The starting design is a 63-residue minibinder modelled against a thioredoxin from Pseudomonadota.

Target sequence: MSPHCIDVSETNFMQEVIEASRRVPVLVDFWAPWCGPCRSLGPILEKLADEYQGRIRVVKINSDENQALAGQFGVRGIPNVKAVVDGQVVNEFTGALPEPAVREFIDSLLPSPAEPLRQEAMAAHARGETDATRKLLLQAIRLDPKHEQARLDLVDVLLDAGDFAEAQRLLDEVAEDAKDRGRIERLAARLALAQAASGGADEKTLRARIEADGADLAARLELANLLALRQDYGGALEHLLEIVRRDRAFGDDIGRKTLLQIFSLLGSDSDLVREYRGKLSSLINR

Starting binder sequence: MEEYTYKLVFKVRRDEFGQLEFGAFLENPAGEREKLITIKTDDPELVERLKEKYRKKYPDVEQ

The two are predicted to dock like this:
């Protein structure tokens, strides 16, 4: 048995779990000898306890021999694994997760060495210190290339600076394995809208074209993109909805696609999103 | 007290705007899910590529 994986009962629980959890995360495995899935998970936990070299601790509690303790923690199905940090259960799972998922469970408990650098970068960003922000985020990414939020923060900073080519490159790199899909979608939408508005005609010219021909959907799309860049999302949404109303197929459904990008950017709690979702749904689902 | 294992589960539907909503999960017999990914896309081939990605990542997990 791994030196980082021990048997625990009521007699040593406080010392080996609660007190130990103040130094490293403790994974508490509630198991039983009759449990087939427990025999699959146990070896995975022991292997990972060794692999993580003391950055986590695994304890095994035989539920048959410690029924009061299992009851106290509300264990109803086994195997049950609770993550204890600073004396508190901060996460858990029930059932024999496969090894890749157990790794992700463990990794979520461990501080990234890049996190202090990321926090410092975001503080510098709040102060408007653009060069310091980019430098610190690049340092964070070099120290932990898999730190998702640091990479996404850099995309934000690049977008703020108008460096769309580099923002696109970094976003493409992170998107393959990213877990924060909502943030990915919002950053992608912001980038796509900024690129679509680039180099277009001025607003006055576009409005004159639409005045002369209400069916000039190319001008209407350009105007919508310009308004979105200026954060006049209400104006943008109305013109995009008109494109969908007049010719949904225009630009390979660009009206619908652009509306959905703005919805992603603003989020489902926006009054504008709530209003225009209903209008779009009515047009599409007749 | 019950024994729990996980299955690899894929959910696909179209939303009200015609986009594919895809989710990949590890699901135990109690219906509890560990989310692997959720996405919205107009590209059905992306959905099939993601399914294959997760089948390869969890080759020993029943579907």
């Amino acid at each position: 048995m791994s030196p980082h994986c021990i048997d625990v009962s009521e007699t040593n629980f406080m010392q080996e779990v609660i007190e130990a959890s103040r130094r490293v995360p403790v994974l508490v495995d509630f198991w039983a000898p009759w449990c087939g899935p427990c025999r699959s998970l146990g070896p995975i936990l022991e292997k990972l306890a060794d692999e993580y070299q003391g950055r986590i601790r695994v304890v095994k509690i035989n539920s048959d021999e410690n029924q009061a303790l299992a009851g106290q923690f509300g264990v109803r199905g086994i195997p049950n694994v609770k993550a204890v940090v600073d004396g508190q259960v901060v996460n858990e799972f029930t059932g024999a997760l496969p090894e890749p998922a157990v790794r992700e469970f463990i990794d979520s408990l461990l501080p990234s060495p890049a996190e202090p650098l990321r926090q410092e970068a975001m503080a510098a960003h709040a102060r408007g210190e653009t060069d310091a922000t980019r430098k610190l985020l690049l340092q964070a990414i070099r120290l932990d290339p898999k730190h998702e939020q640091a990479r996404l923060d850099l995309v934000d900073v690049l977008l703020d600076a108008g460096d769309f080519a580099e923002a696109q490159r970094l976003l493409d790199e992170v998107a393959e394995d990213a877990k924060d899909r909502g943030r990915i979608e919002r950053l992608a939408a912001r980038l796509a809208l900024a690129q679509a508005a680039s180099g277009g005609a001025d607003e006055k010219t576009l409005r004159a074209r639409i005045e002369a021909d209400g069916a000039d959907l190319a001008a209407r799309l350009e105007l919508a993109n310009l308004l979105a860049l200026r954060q006049d999302y209400g104006g943008a949404l109305e013109h995009l909805l008109e494109i969908v109303r007049r010719d949904r197929a225009f630009g390979d459904d660009i009206g619908r696609k652009t509306l959905l990008q703005i919805f992603s950017l603003l989020g489902s709690d926006s009054d504008l999103v709530r209003e225009y979702r209903g209008k779009l749904s009515s047009l599409i689902n007749r | 007290m019950e024994e729990y294992t996980y299955k690899l589960v894929f959910k696909v539907r179209r939303d009200e705007f015609g986009q594919l909503e895809f989710g990949a999960f590890l699901e135990n017999p109690a219906g509890e899910r560990e989310k692997l990914i959720t996405i919205k896309t107009d590209d059905p081939e992306l959905v099939e590529r993601l399914k294959e990605k997760y089948r390869k990542k969890y080759p020993d997990v029943e579907q």

Nothing here was measured in a lab: every structure is predicted, and every effect is judged from the computed interface.

The binder's N-terminal loop lies along the target's Trp34 to Pro37 and forms backbone hydrogen bonds with target Arg76, Ile78 and Ala96. Binder Leu26, Tyr58 and Val61 gather around target Pro98, while Lys53 and Lys57 on the binder's helix form salt bridges with target Asp177 and Glu104. At the target's C-terminal helices, binder Phe17 rests against Leu260 and Leu280, and binder Asp42 pairs with Arg256.

## Step 1: F17N

Binder Phe17, in a loop, contacts target Leu260, Arg277, Leu280 and Ser281, and its backbone hydrogen bonds to Arg256. With asparagine, predicted affinity falls, and the starting design remains the current lead. The variant cannot be placed reliably, perhaps because a small polar amide suits this leucine-lined site poorly.

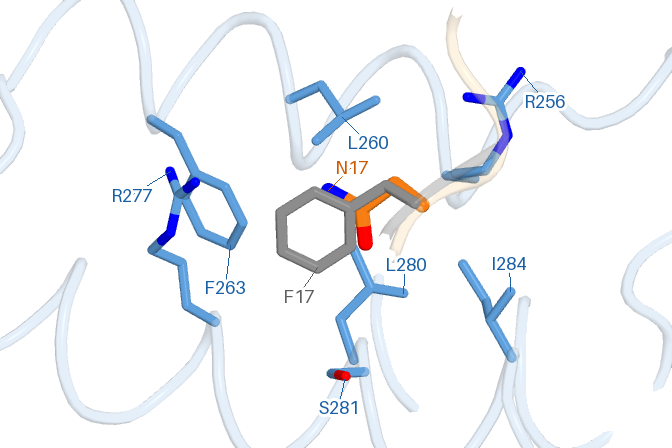
F17N laid onto the earlier pose, with the old side chain gray, the new one orange, and target residues including Leu260, Phe263 and Leu280 blue. Only one of the repeated predictions is pictured each time, with dashes for its possible hydrogen bonds; the text counts only contacts that most of the models share.

## Step 2: Y4V

In the binder's N-terminal loop, Tyr4 touches target Gly77 and Thr94 and pairs its backbone with Ile78 and Ala96. Valine ranks about the same and is not kept. It preserves these contacts and adds target Gly95, though binder Asn28 loses its hydrogen bond to Thr94. The aromatic ring appears dispensable.

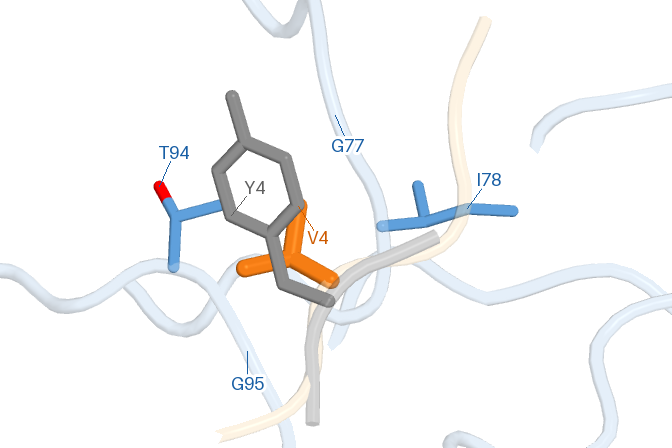
Y4V beside target Gly77, Ile78, Thr94 and Gly95.

## Step 3: Y4L

Leucine now replaces the same Tyr4, between target Gly77 and Thr94. Predicted affinity hardly moves, so tyrosine stays. Leu4 retains target Thr94 and Ala96 but loses Gly77 and Ile78, and binder Met1, Glu2 and Thr5 each give up a contact. The loop seems to tolerate some loosening.

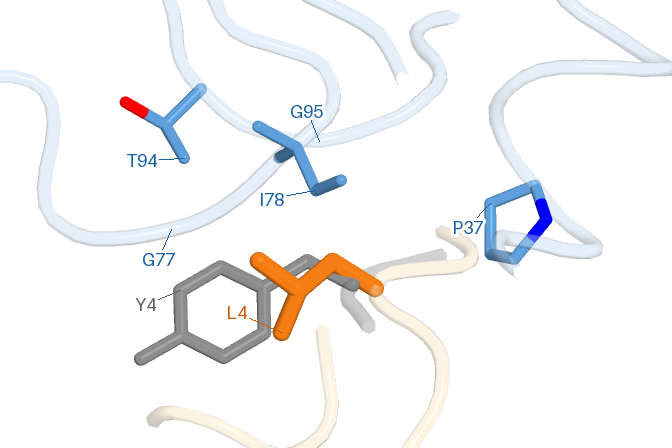
Y4L with target Pro37, Gly77, Ile78 and Thr94.

## Step 4: F17L

This substitution puts an aliphatic side chain where binder Phe17 meets target Leu260 and Leu280. Predicted affinity rises, and the variant becomes the current lead. Leu17 keeps the earlier contacts and also reaches target Phe263, while binder Leu26 picks up target Leu97. Leucine probably fits among these helices better than a flat ring does.

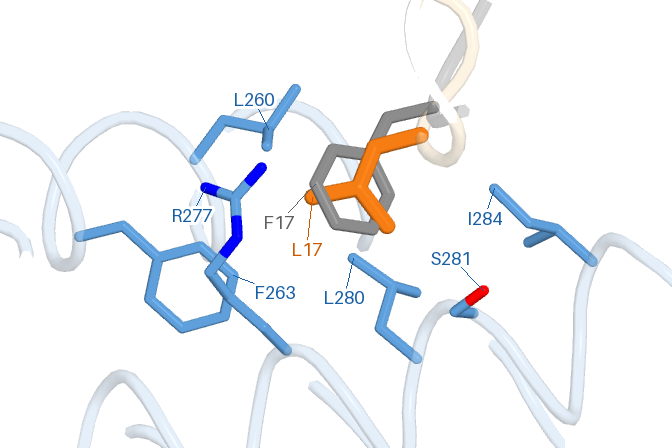
F17L among target Leu260, Phe263, Arg277 and Leu280.

## Step 5: D42N

Binder Asp42, a loop residue, forms a salt bridge with target Arg256. Its neutral counterpart, asparagine, brings a large predicted loss and is dropped. No dependable binding arrangement emerges. Since the side chains are nearly the same size, the missing charge is the likely cause.

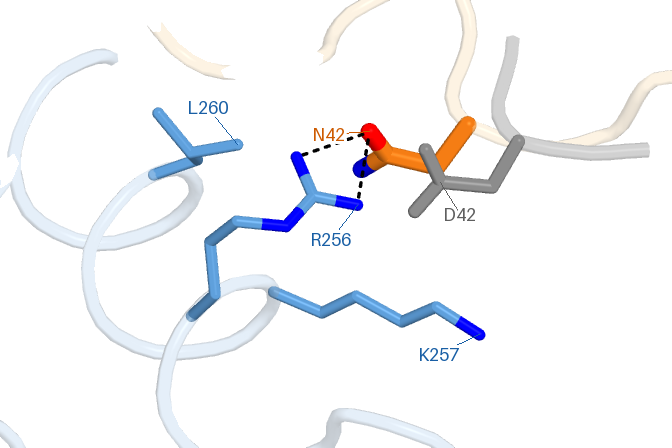
D42N near target Arg256, Lys257 and Leu260.

## Step 6: L17V

Valine shortens binder Leu17, whose contacts include target Leu260, Phe263 and Leu280. The variant ranks worse, and leucine is retained. Val17 no longer reaches Phe263, and binder contacts with target Leu97 and Thr94 are lost elsewhere. Binder Asp15 gains a salt bridge to target Arg277 and binder Glu16 engages Ser281, but these apparently cannot make up for shallower packing.

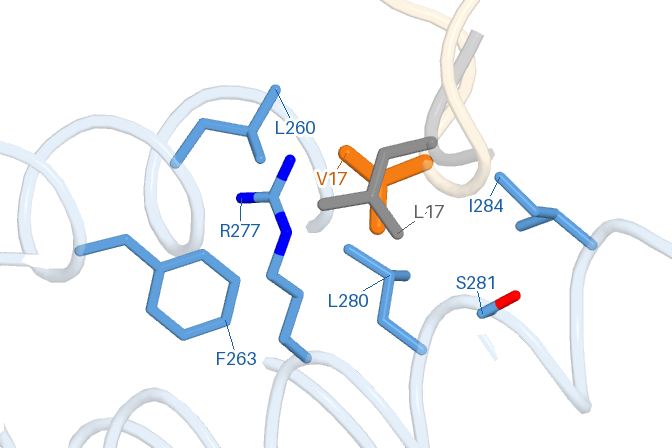
L17V among target Leu260, Phe263, Leu280 and Ser281.

## Step 7: E2A

Glu2, in the binder's N-terminal loop, pairs its backbone with target Arg76 and Ile78. Alanine is computed to be unfavorable and is set aside. The Arg76 bond disappears, as does the bond from binder Asn28 to target Thr94. Alanine has the same backbone groups, so the effect is presumably indirect, through the loop's conformation.

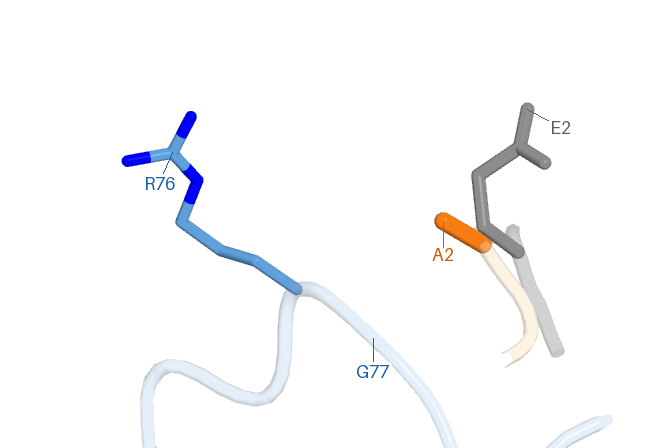
E2A beside target Arg76 and Gly77.

## Step 8: D42W

Tryptophan takes the place of binder Asp42, the partner of target Arg256. Predicted affinity decreases sharply, and aspartate stays. The binder's position on the target becomes uncertain. Bulk may contribute, but what this substitution shares with D42N is removal of the negative charge, which again points to the salt bridge.

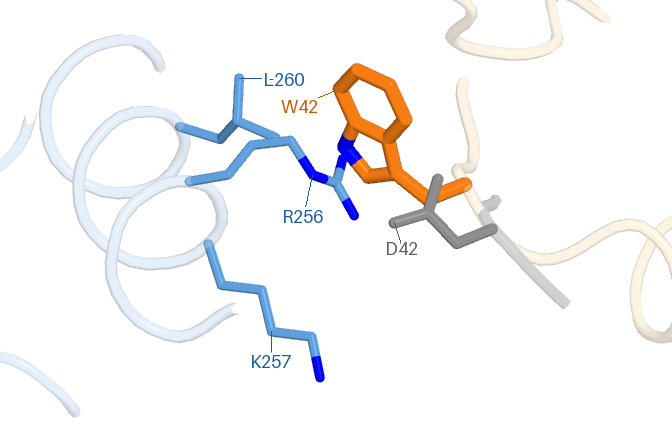
D42W near target Arg256, Lys257 and Leu260.

## Step 9: I37V

On the binder's third strand, Ile37 only grazes target Glu176 and Arg181 in the current lead. Trimming it to valine gives a predicted gain and is carried forward. Val37 sits against target Asp177. On the binder's helix, Leu50 now meets target Glu176, and Tyr54 touches and hydrogen bonds to Asp177. The smaller side chain may let this target loop settle closer.

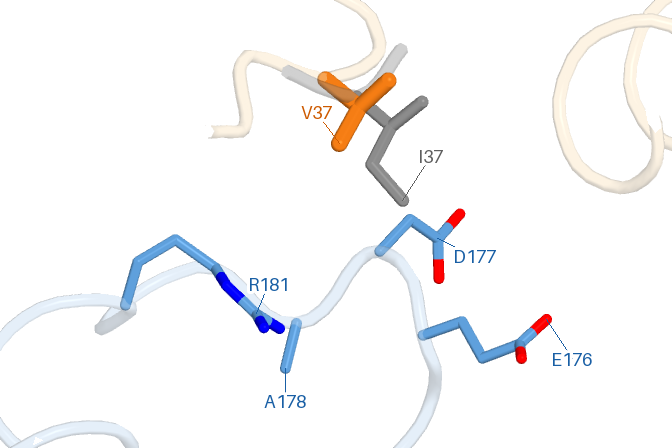
I37V with target Glu176, Asp177, Ala178 and Arg181.

## Step 10: Y54V

Binder Tyr54 lies against target Asp177 and hydrogen bonds to it from the helix. With valine there, the design ranks far worse, so the current lead stands. Val54 makes no lasting target contact, and binder Met1, Leu26 and Val37 lose target Gly77, Leu97 and Asp177, respectively. Tyrosine's reach and hydroxyl probably both matter, and valine's low helix propensity may add to the cost.

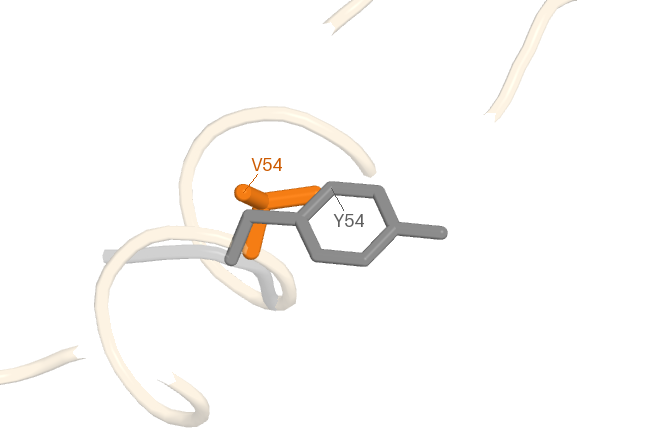
Y54V with the old binder laid onto the new pose and no target residue near enough to draw.

## Step 11: E34F

Binder Glu34, on the third strand, holds a charged side chain against target Leu97. Predicted affinity increases with phenylalanine, which joins the current lead. Phe34 contacts target Ala101 and Phe105 as well as Leu97, and binder Glu16 gains contact with target Ser281. An aromatic ring likely covers this nonpolar patch better than a carboxylate can.

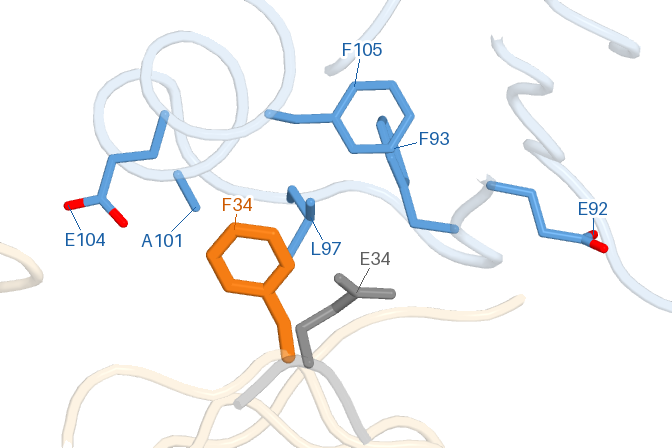
E34F with target Leu97, Ala101, Glu104 and Phe105.

## Step 12: L36F

Leu36, on the same binder strand, has no consistent contact with the target. Phenylalanine leaves the ranking essentially unchanged and is not adopted. It just brushes target Glu104 and Asp177. Binder Phe34 gains contact with Glu104, but binder Lys57 loses its salt bridge there, and binder Glu16 and Leu26 each shed a contact. These shifts may cancel out.

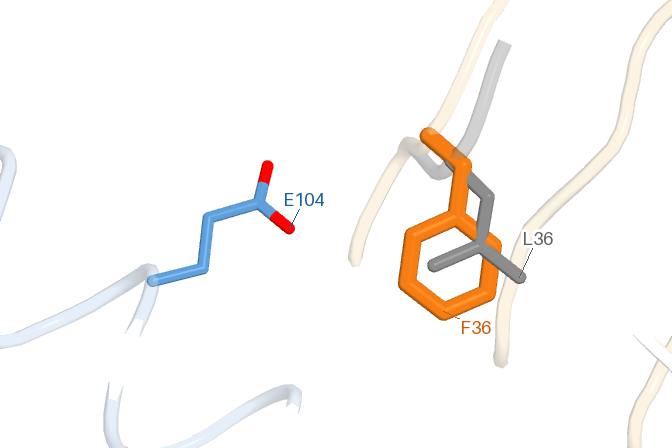
L36F near target Glu104.

## Step 13: E16D

Binder Glu16, in a loop, forms a salt bridge with target Arg277, touches Ser281 and bonds through its backbone to Asn285. The shorter aspartate is computed to be about neutral, and glutamate remains. Asp16 keeps the Asn285 bond and hydrogen bonds to Ser281, which may offset the loss of the salt bridge.

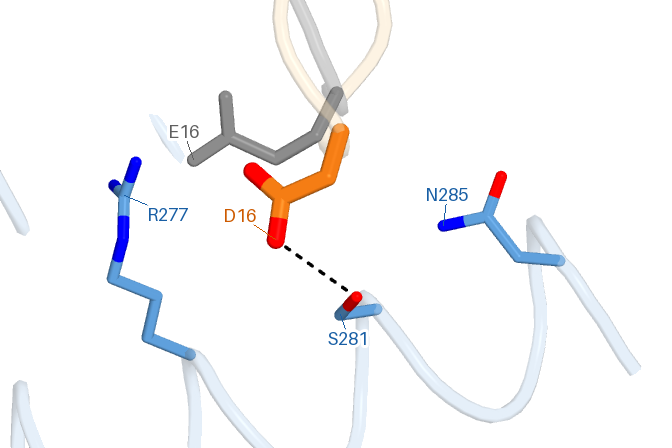
E16D with target Arg277, Ser281 and Asn285.

## Step 14: T38E

Thr38, on the binder's third strand, makes only glancing contact with target Arg181. Glutamate produces no clear predicted change and is left out. It is just as marginal to Arg181 and forms no salt bridge, suggesting that a nearby opposite charge needs suitable geometry to help.

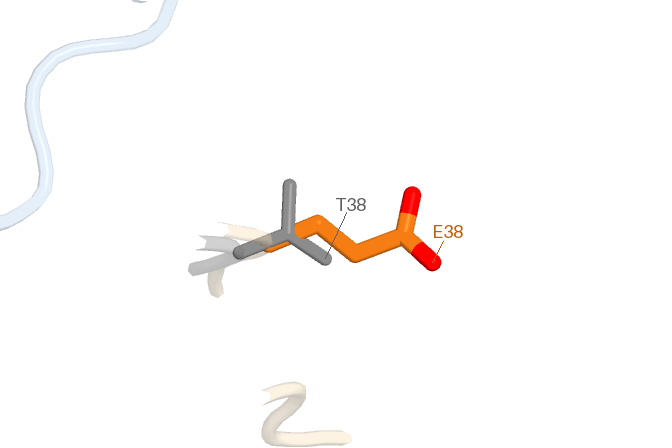
T38E, with no target residue close enough to be shown.

## Step 15: E2K

Lysine reverses the charge of binder Glu2, whose backbone pairs with target Arg76 and Ile78. Predicted affinity holds about level, and the current lead is unchanged. Both backbone bonds persist. Taken with E2A, this suggests that a long side chain matters more here than the sign of its charge.

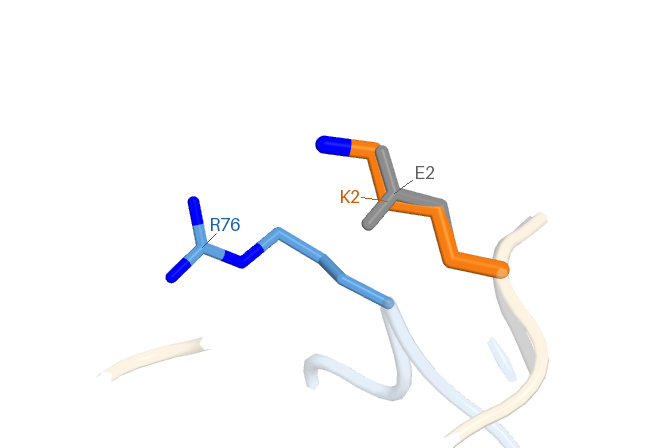
E2K beside target Arg76.

## The final design and what the target favors

The best design carries F17L/E34F/I37V. It ranks far better than the start, and its interface is predicted with confidence.

Final binder sequence: MEEYTYKLVFKVRRDELGQLEFGAFLENPAGERFKLVTIKTDDPELVERLKEKYRKKYPDVEQ

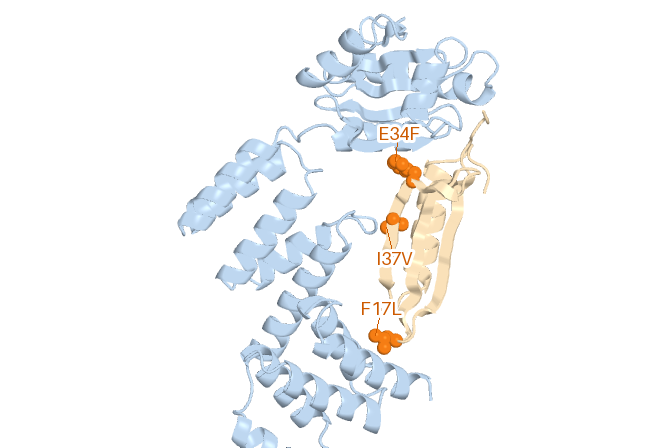
The final complex, with the target pale blue, the binder pale orange and the F17L/E34F/I37V side chains as orange spheres.

The predictions favor well-fitted hydrophobic side chains at two sites. At binder position 17, leucine reaches target Phe263 alongside Leu260 and Leu280, and ranks above phenylalanine, valine and asparagine. At position 34, phenylalanine is preferred to glutamate against target Leu97, Ala101 and Phe105.

They also favor two polar anchors: binder Asp42 opposite target Arg256, and binder Tyr54 against target Asp177, a contact that appears when binder position 37 is reduced to valine. The binder's N-terminal loop seems to rely largely on backbone pairing, accepting tyrosine, valine or leucine at position 4 and glutamate or lysine at position 2.

The largest predicted losses come from removing the charge at binder position 42 or shortening Tyr54 to valine. A short or polar residue at 17 and alanine at 2 are also best avoided, while the substitutions tried at 16, 36 and 38 offer no predicted benefit.